# Editing a minibinder against a histidine phosphatase family protein

The surface covered by the binder was a patchwork of loops and helices on a histidine phosphatase family protein from the Terrabacteria group. It mixed aromatic and aliphatic side chains with polar and charged ones. Every structure and every change in binding described here was computed, not measured.

Target sequence: MSTLICLIRHGQTDWNQQFLIQGRFDIPLNNEGKKQINQTICRLNAYNIHWDLFLSSPLLRAKETCQIIKEHLGYQKEEIIIRDQLIEREFGEADGLKITDTVYERILNDDYQGMEKSTIIRKRAYDEMLALDHIYPNKKILIVTHSHFIKALFTQLDQKITFKSSLANGSLNFVEIDKGKIIHFKFNQ

Starting binder, 67 residues: MEIEYKDWTVTMKREPSPSIIYFIAVFKESGYKFSDLYFLDEFESEEDVFEEYAEQLDVQSIYLKKQ

Modelled complex:
Amino acid sequence: MSTLICLIRHGQTDWNQQFLIQGRFDIPLNNEGKKQINQTICRLNAYNIHWDLFLSSPLLRAKETCQIIKEHLGYQKEEIIIRDQLIEREFGEADGLKITDTVYERILNDDYQGMEKSTIIRKRAYDEMLALDHIYPNKKILIVTHSHFIKALFTQLDQKITFKSSLANGSLNFVEIDKGKIIHFKFNQ
Amino acid sequence: MEIEYKDWTVTMKREPSPSIIYFIAVFKESGYKFSDLYFLDEFESEEDVFEEYAEQLDVQSIYLKKQ
């Protein structure tokens, strides 16, 4: 038996729509983001998975996304477990800057004051997957989290994936863990 | 620029900078919007960027048609 984790990127916010770097500022979903979640729910239903647990980043946009998904999938009475380690990358002085080539190149080089370094978020994301496998062995876990958290994990699994890879709001990202080892994964479904 | 792709009307823009392609696709029947942003230097050509986006549109279409 193995642990199956589905990592979902939260729905769109106004900062996503405005091309702004979005770290730990607590920006809520916008209306388009809520519509995107309906499409995400349709994709989840097609997998026909019974979910054991619902986890979320502590940020509002992730919690809102998780709540909407959980309720529409019919798990109204299940609680959402908040995991601080699922929080988005700290972007420091890059927070709120417009996504441009120059800004993003500096992000890739860990070159903003107060920014969580690439090696740190990669370790945080990977360690969290192993921790969840240990805490909730052989469970099916639906998790709502963030772009750089998901990419930090997948850059370690597939050499073609970078922090510049496209990752849609509401996308599904699967990892399957057997005895502390990631044995299968799918990115940006 | 605006193009037709299957059941979608797709707008392509170079925003927020010339090396970034932003797509906005509207599903003709329902008006549902799907958008995504791509860095050109991750691809060999603009055509390759569109092929990547089109694959996502095809996935979206499956679930939009089932509504």

The binder's fourth strand ran along this surface, reaching target Q39 near one end and target Y104 and K164 at the other. A binder loop lay by target D101, and a binder helix met target Q39 and C42. Each mutant was compared with the parent, meaning the best design up to that point.

## The fourth strand beside target Y104

F39S replaced a binder phenylalanine that rested against target I99, Y104 and K164. Binding-wise, the variant was predicted to be severely impaired. It could not be placed on the target with confidence, so no new contacts could be read. Serine probably offered too little nonpolar surface to stand in for the ring.

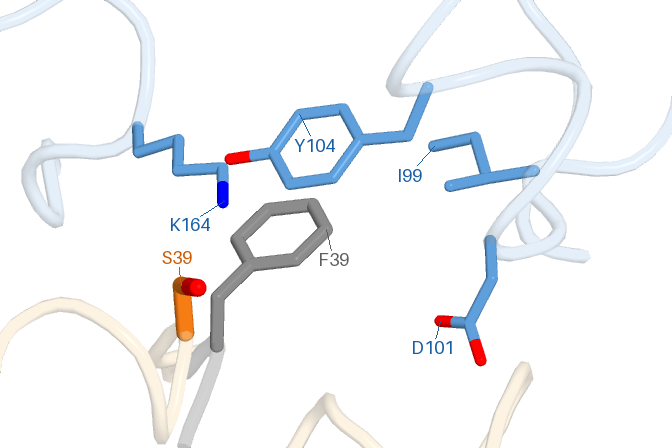
F39S beside target I99, D101, Y104 and K164, with the old side chain in gray, the new one in orange and target residues in blue. Throughout, dashed lines are the polar contacts of just the one model drawn; some don't hold up in repeat predictions, and the text doesn't count them.

F39L put a branched hydrocarbon in place of the same ring, between target I99, Y104 and K164. The predicted change in binding was a large decrease. Again no reliable arrangement emerged. Leucine is hydrophobic too, which suggested that the site needed the size or flat face of phenylalanine as well.

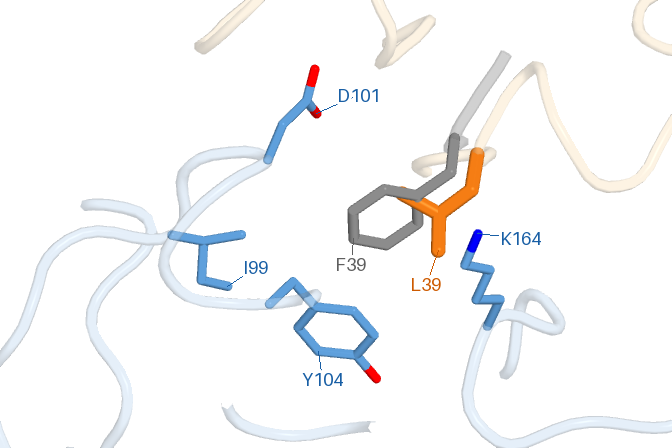
F39L with target I99, D101, Y104 and K164.

F39T tried a small, partly polar side chain against those same target residues. Relative to the parent, the mutant was computed to be far worse, and its placement was uncertain. Threonine branches close to the backbone and probably could not span the space the ring had filled. The starting design remained the parent.

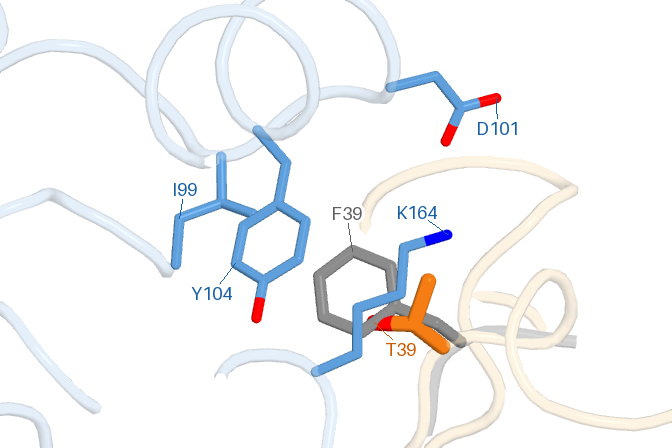
F39T among target I99, D101, Y104 and K164.

## The strand near target E32

K33R changed a binder lysine that only grazed target E32. Predicted binding was essentially unchanged. Arginine also just brushed E32, with no salt bridge, so one long, positive side chain seemed to serve as well as another. The parent kept its lysine.

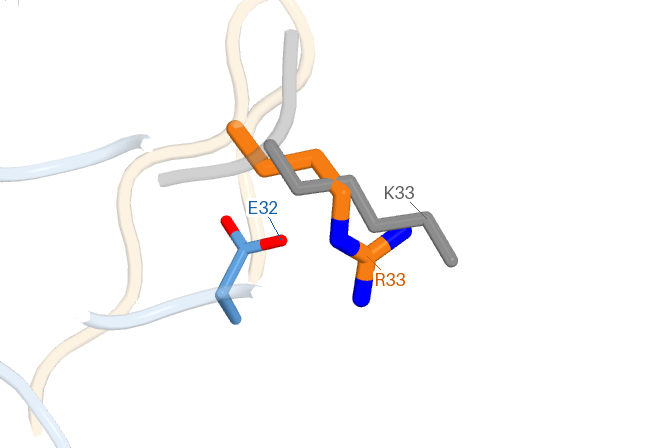
K33R next to target E32.

K33Y exchanged that lysine, with its faint contact to target E32, for an aromatic ring. The computed effect was a decrease in binding, and the edit was dropped. Tyrosine sat more fully against E32, and binder P16 gained contact with target I99. These added contacts did not explain the decline, though losing a positive charge near a glutamate may have contributed.

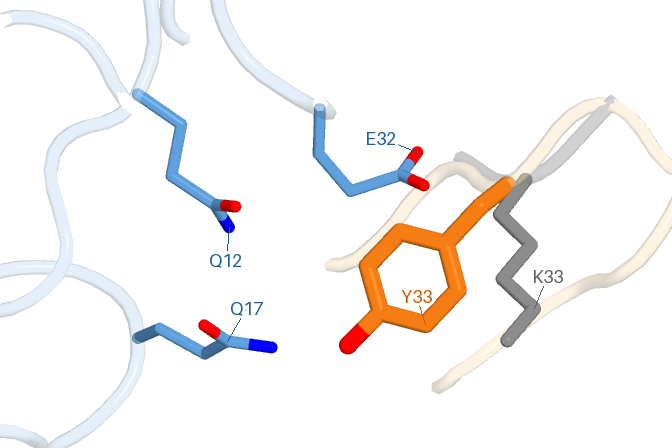
K33Y with target Q12, Q17 and E32.

## Around target K164 and S166

D41N neutralized a binder loop aspartate that formed a salt bridge with target K164. Against the parent, it was predicted to be about equivalent and was not kept. Asparagine hydrogen-bonded to K164, while binder E42 gave up its hydrogen bond to target T162 and took over the salt bridge. Binder E15 also reached target F19. The neighboring acid may have compensated for the missing charge.

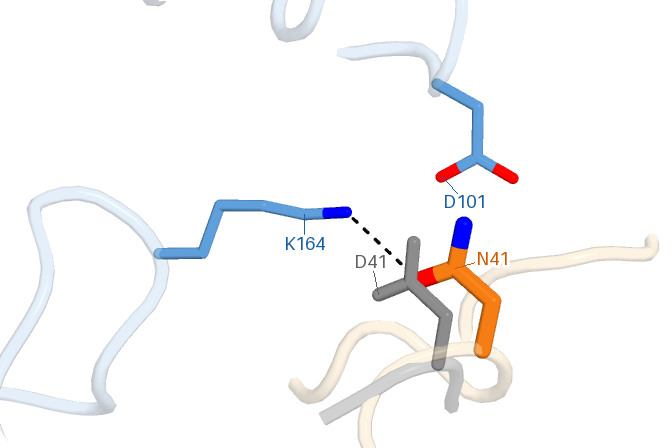
D41N beside target D101 and K164.

D36K reversed the charge of a binder strand aspartate that hydrogen-bonded to target S166. In binding, the variant was expected to be badly impaired, and it was discarded. The model found no trustworthy pose. A long, positive side chain may have been a poor fit where a short acid had sat, but there were no contacts to confirm this.

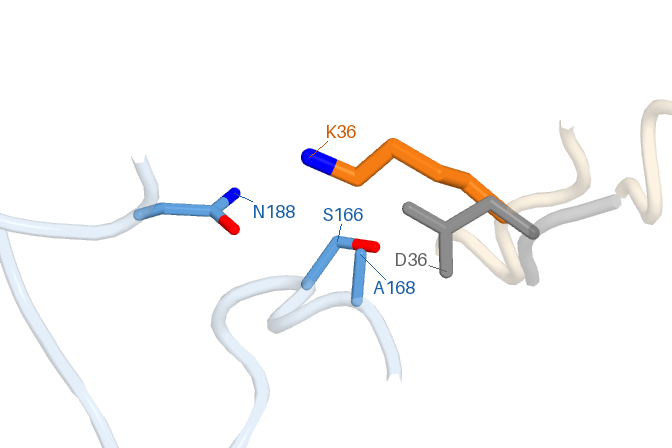
D36K near target S166, A168 and N188.

E42R reversed the charge of the binder loop glutamate that hydrogen-bonded to target T162 and leaned on target K164. The predicted change was an increase in binding, and this mutant became the parent. Arginine lay along target K164 and S165 without the bond to T162, and binder Y38 lost contact with target S166.

Farther away, binder S17 settled against target T100 and hydrogen-bonded to both the backbone and side chain of target D101. Since a positive charge beside a lysine is not an obvious advantage, the gain may have come from this altered seating.

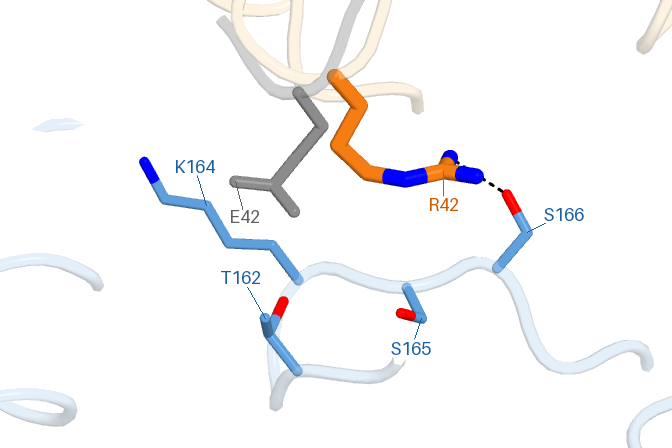
E42R with target T162, K164, S165 and S166.

R42Q replaced the new arginine, lying against target K164 and S165, with a neutral amide. Compared with its parent, it was computed to be better, and Q42 was carried forward. Glutamine restored the hydrogen bond to target T162 and stayed against K164, although binder Q60 lost its hydrogen bond to target Q39. Glutamate had also bonded to T162, so the advantage probably lay in making that bond with a slender, uncharged side chain.

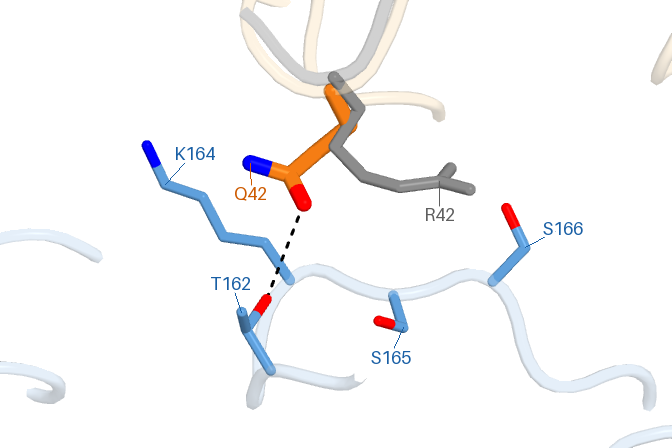
R42Q with target T162, K164, S165 and S166.

## Along the target helix from E32 to Q39

Q60D altered a glutamine in the binder's helix that now only skimmed target Q36 and Q39. Binding-wise, the prediction was unchanged, and Q60 stayed. Aspartate retained a marginal contact with Q39. The position was apparently too peripheral for a shorter, charged side chain to matter.

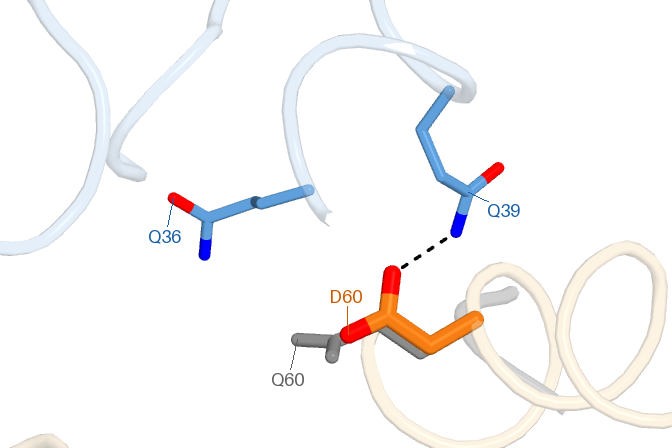
Q60D beside target Q36 and Q39.

Y32F removed the hydroxyl from a binder tyrosine that rested on target E32 and K35. The calculation showed no real change in binding, so the edit was not adopted. Phenylalanine covered the same residues, while binder I20 lost contact with target D101. The hydroxyl seemed dispensable.

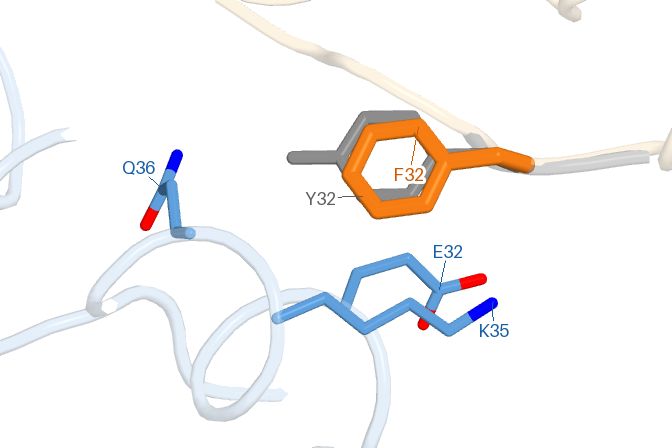
Y32F against target E32, K35 and Q36.

## The middle of the strand, by target F19

D36N swapped acid for amide at a binder position that, in this parent, made only a glancing contact with target F19. Against the parent, it was predicted to be far worse and was set aside. Asparagine hydrogen-bonded to target S166, but the binder shifted. Binder P16 met target F19 and K98, binder Y32 met target Q39, and binder S17 lost contacts with target T100 and D101. With the lysine result, this suggested that the negative charge mattered, although no direct partner explained why.

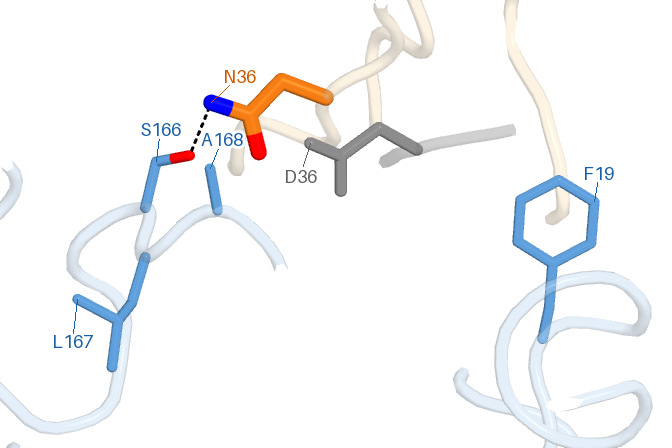
D36N with target F19, S166, L167 and A168.

S35D changed a binder serine that hydrogen-bonded to the backbone of target Q17 and nestled against Q17 and target F19. Predicted binding was greatly impaired, and the serine stayed. The binder moved, leaving aspartate only loosely near target Q12 and Q36. Binder P16 gained contact with target F19, K98 and I99, while binder S17 lost contacts with target T100 and D101. Aspartate is larger and ordinarily cannot donate a side-chain hydrogen bond, so it probably could not take the hydroxyl's place.

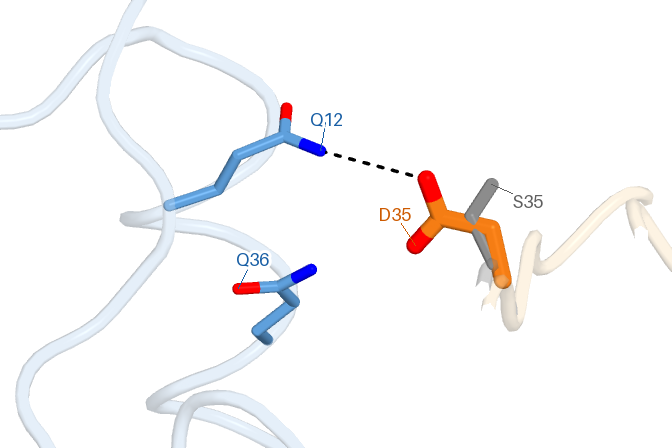
S35D near target Q12 and Q36, with the old binder laid onto the new pose.

## The end of the strand and the adjoining loop

D41R put a positive charge on the binder residue that paired with target K164. The computed change in binding was a large decrease, and the edit was rejected. Arginine formed a salt bridge with target D101 instead, in a shifted pose that again cost binder S17 contacts with target T100 and D101. Aspartate and asparagine had both engaged K164, whereas arginine was probably repelled by it and drawn toward the acid.

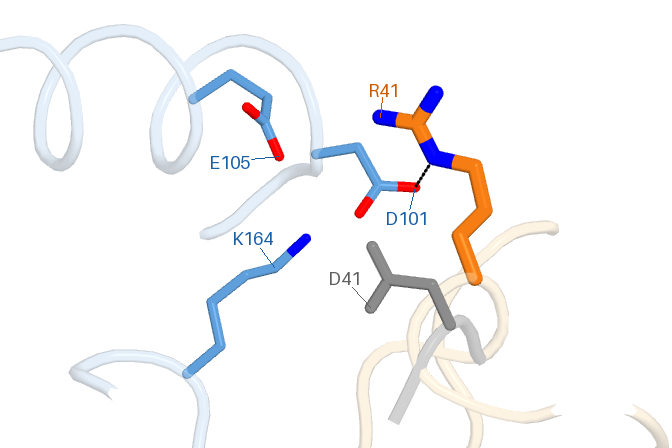
D41R among target D101, E105 and K164.

F39E introduced an acid where the binder's ring now lay against target Y104 and K164. Relative to the parent, it was modelled as far worse and was not kept. No dependable pose was found. Any attraction to K164 apparently could not make up for the missing ring, in keeping with the other replacements here.

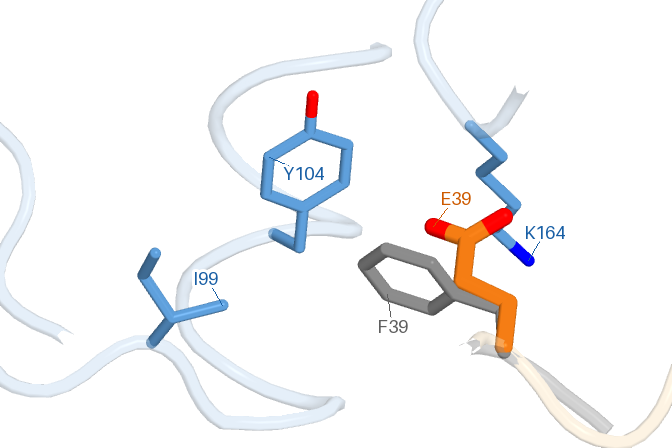
F39E beside target I99, Y104 and K164, with the variant laid onto the earlier design's pose.

Q42Y replaced the binder glutamine that hydrogen-bonded to target T162 and touched target K164. Binding-wise, the variant was predicted to be heavily impaired, so Q42 remained. Tyrosine contacted T162 and K164 and hydrogen-bonded to target S165 and the backbone of target K160. However, the pose shifted and binder S17 lost contacts with target T100 and D101. The rigid ring may have fitted only by displacing the binder, a cost that flexible side chains could avoid.

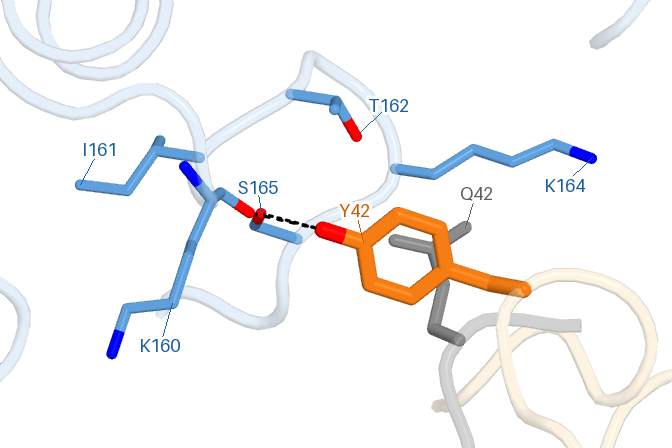
Q42Y with target K160, I161, T162, K164 and S165.

## Over target E32 and K35

Y32H put a smaller, more polar ring in place of the binder tyrosine on target E32 and K35. The predicted change in binding was negligible, and the parent was retained. Histidine lay against the same residues. This site seemed to accept various rings, though nothing without a ring was tried.

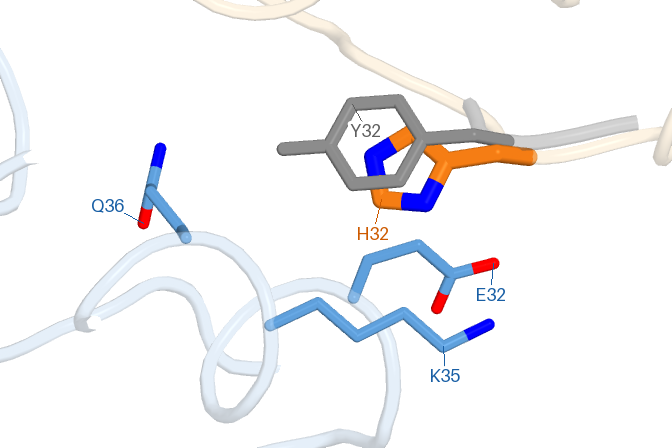
Y32H against target E32, K35 and Q36.

## The loop facing target D101

S19D changed a binder serine that hydrogen-bonded to target D101. Against the parent, the mutant was computed to be far worse and was dropped. Aspartate sat against D101, bringing like charges together. The binder shifted, and its S17 and I20 lost contacts with D101. Repulsion in place of a hydrogen bond was the likely cause.

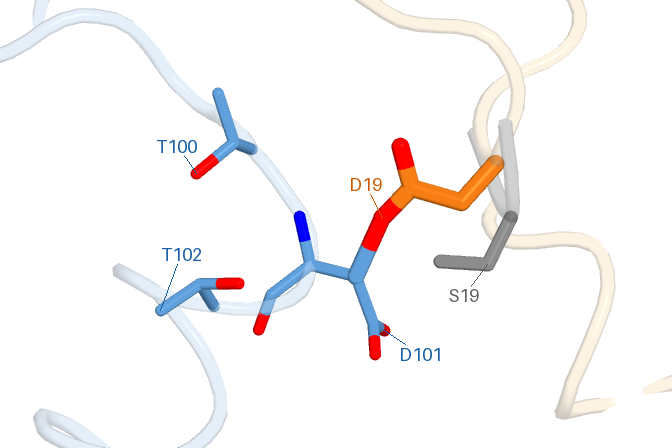
S19D beside target T100, D101 and T102.

## What the target wants from a binder

The best design came from E42R followed by R42Q, a net change of E42Q. It was predicted to bind far better than the start, with a confidently modelled interface.

Final binder: MEIEYKDWTVTMKREPSPSIIYFIAVFKESGYKFSDLYFLDQFESEEDVFEEYAEQLDVQSIYLKKQ

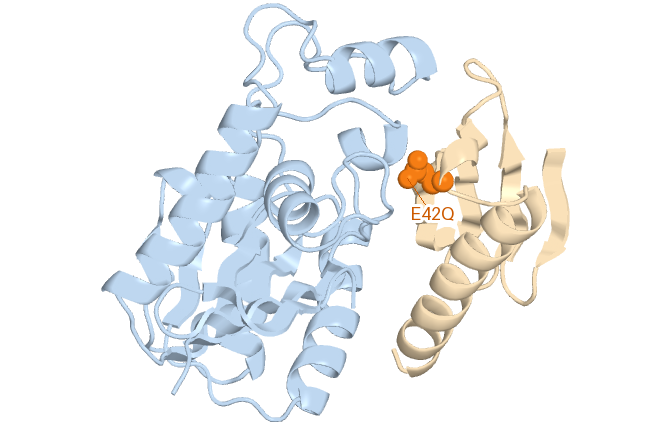
The whole final complex, with the target in pale blue, the binder in pale orange and the side chain that differs from the start as orange spheres.

The predictions favored phenylalanine at binder position 39, against target Y104 and K164, over smaller, aliphatic or acidic replacements. Nearby they favored a short acid or amide at binder 41 to engage target K164, and a flexible, neutral amide at binder 42 to reach target T162. They also favored small hydroxyls at binder 35, by the backbone of target Q17, and at binder 19, facing target D101. Aspartate was preferred at binder 36, for unclear reasons.

Binder S17 gripped target D101, and binder I20, Y22, I24 and L37 together covered target F19 and the stretch from K98 to D101, though none of these was edited. Binder 32 tolerated other rings, 33 either lysine or arginine, and 60 an aspartate.

The predictions argued against acids at binder 19 and 35, positive charges at 36 and 41, and tyrosine at 33 or 42. Above all, they favored preserving the overall pose: new local bonds did not rescue mutants whose shift loosened the hold of binder S17 on target D101.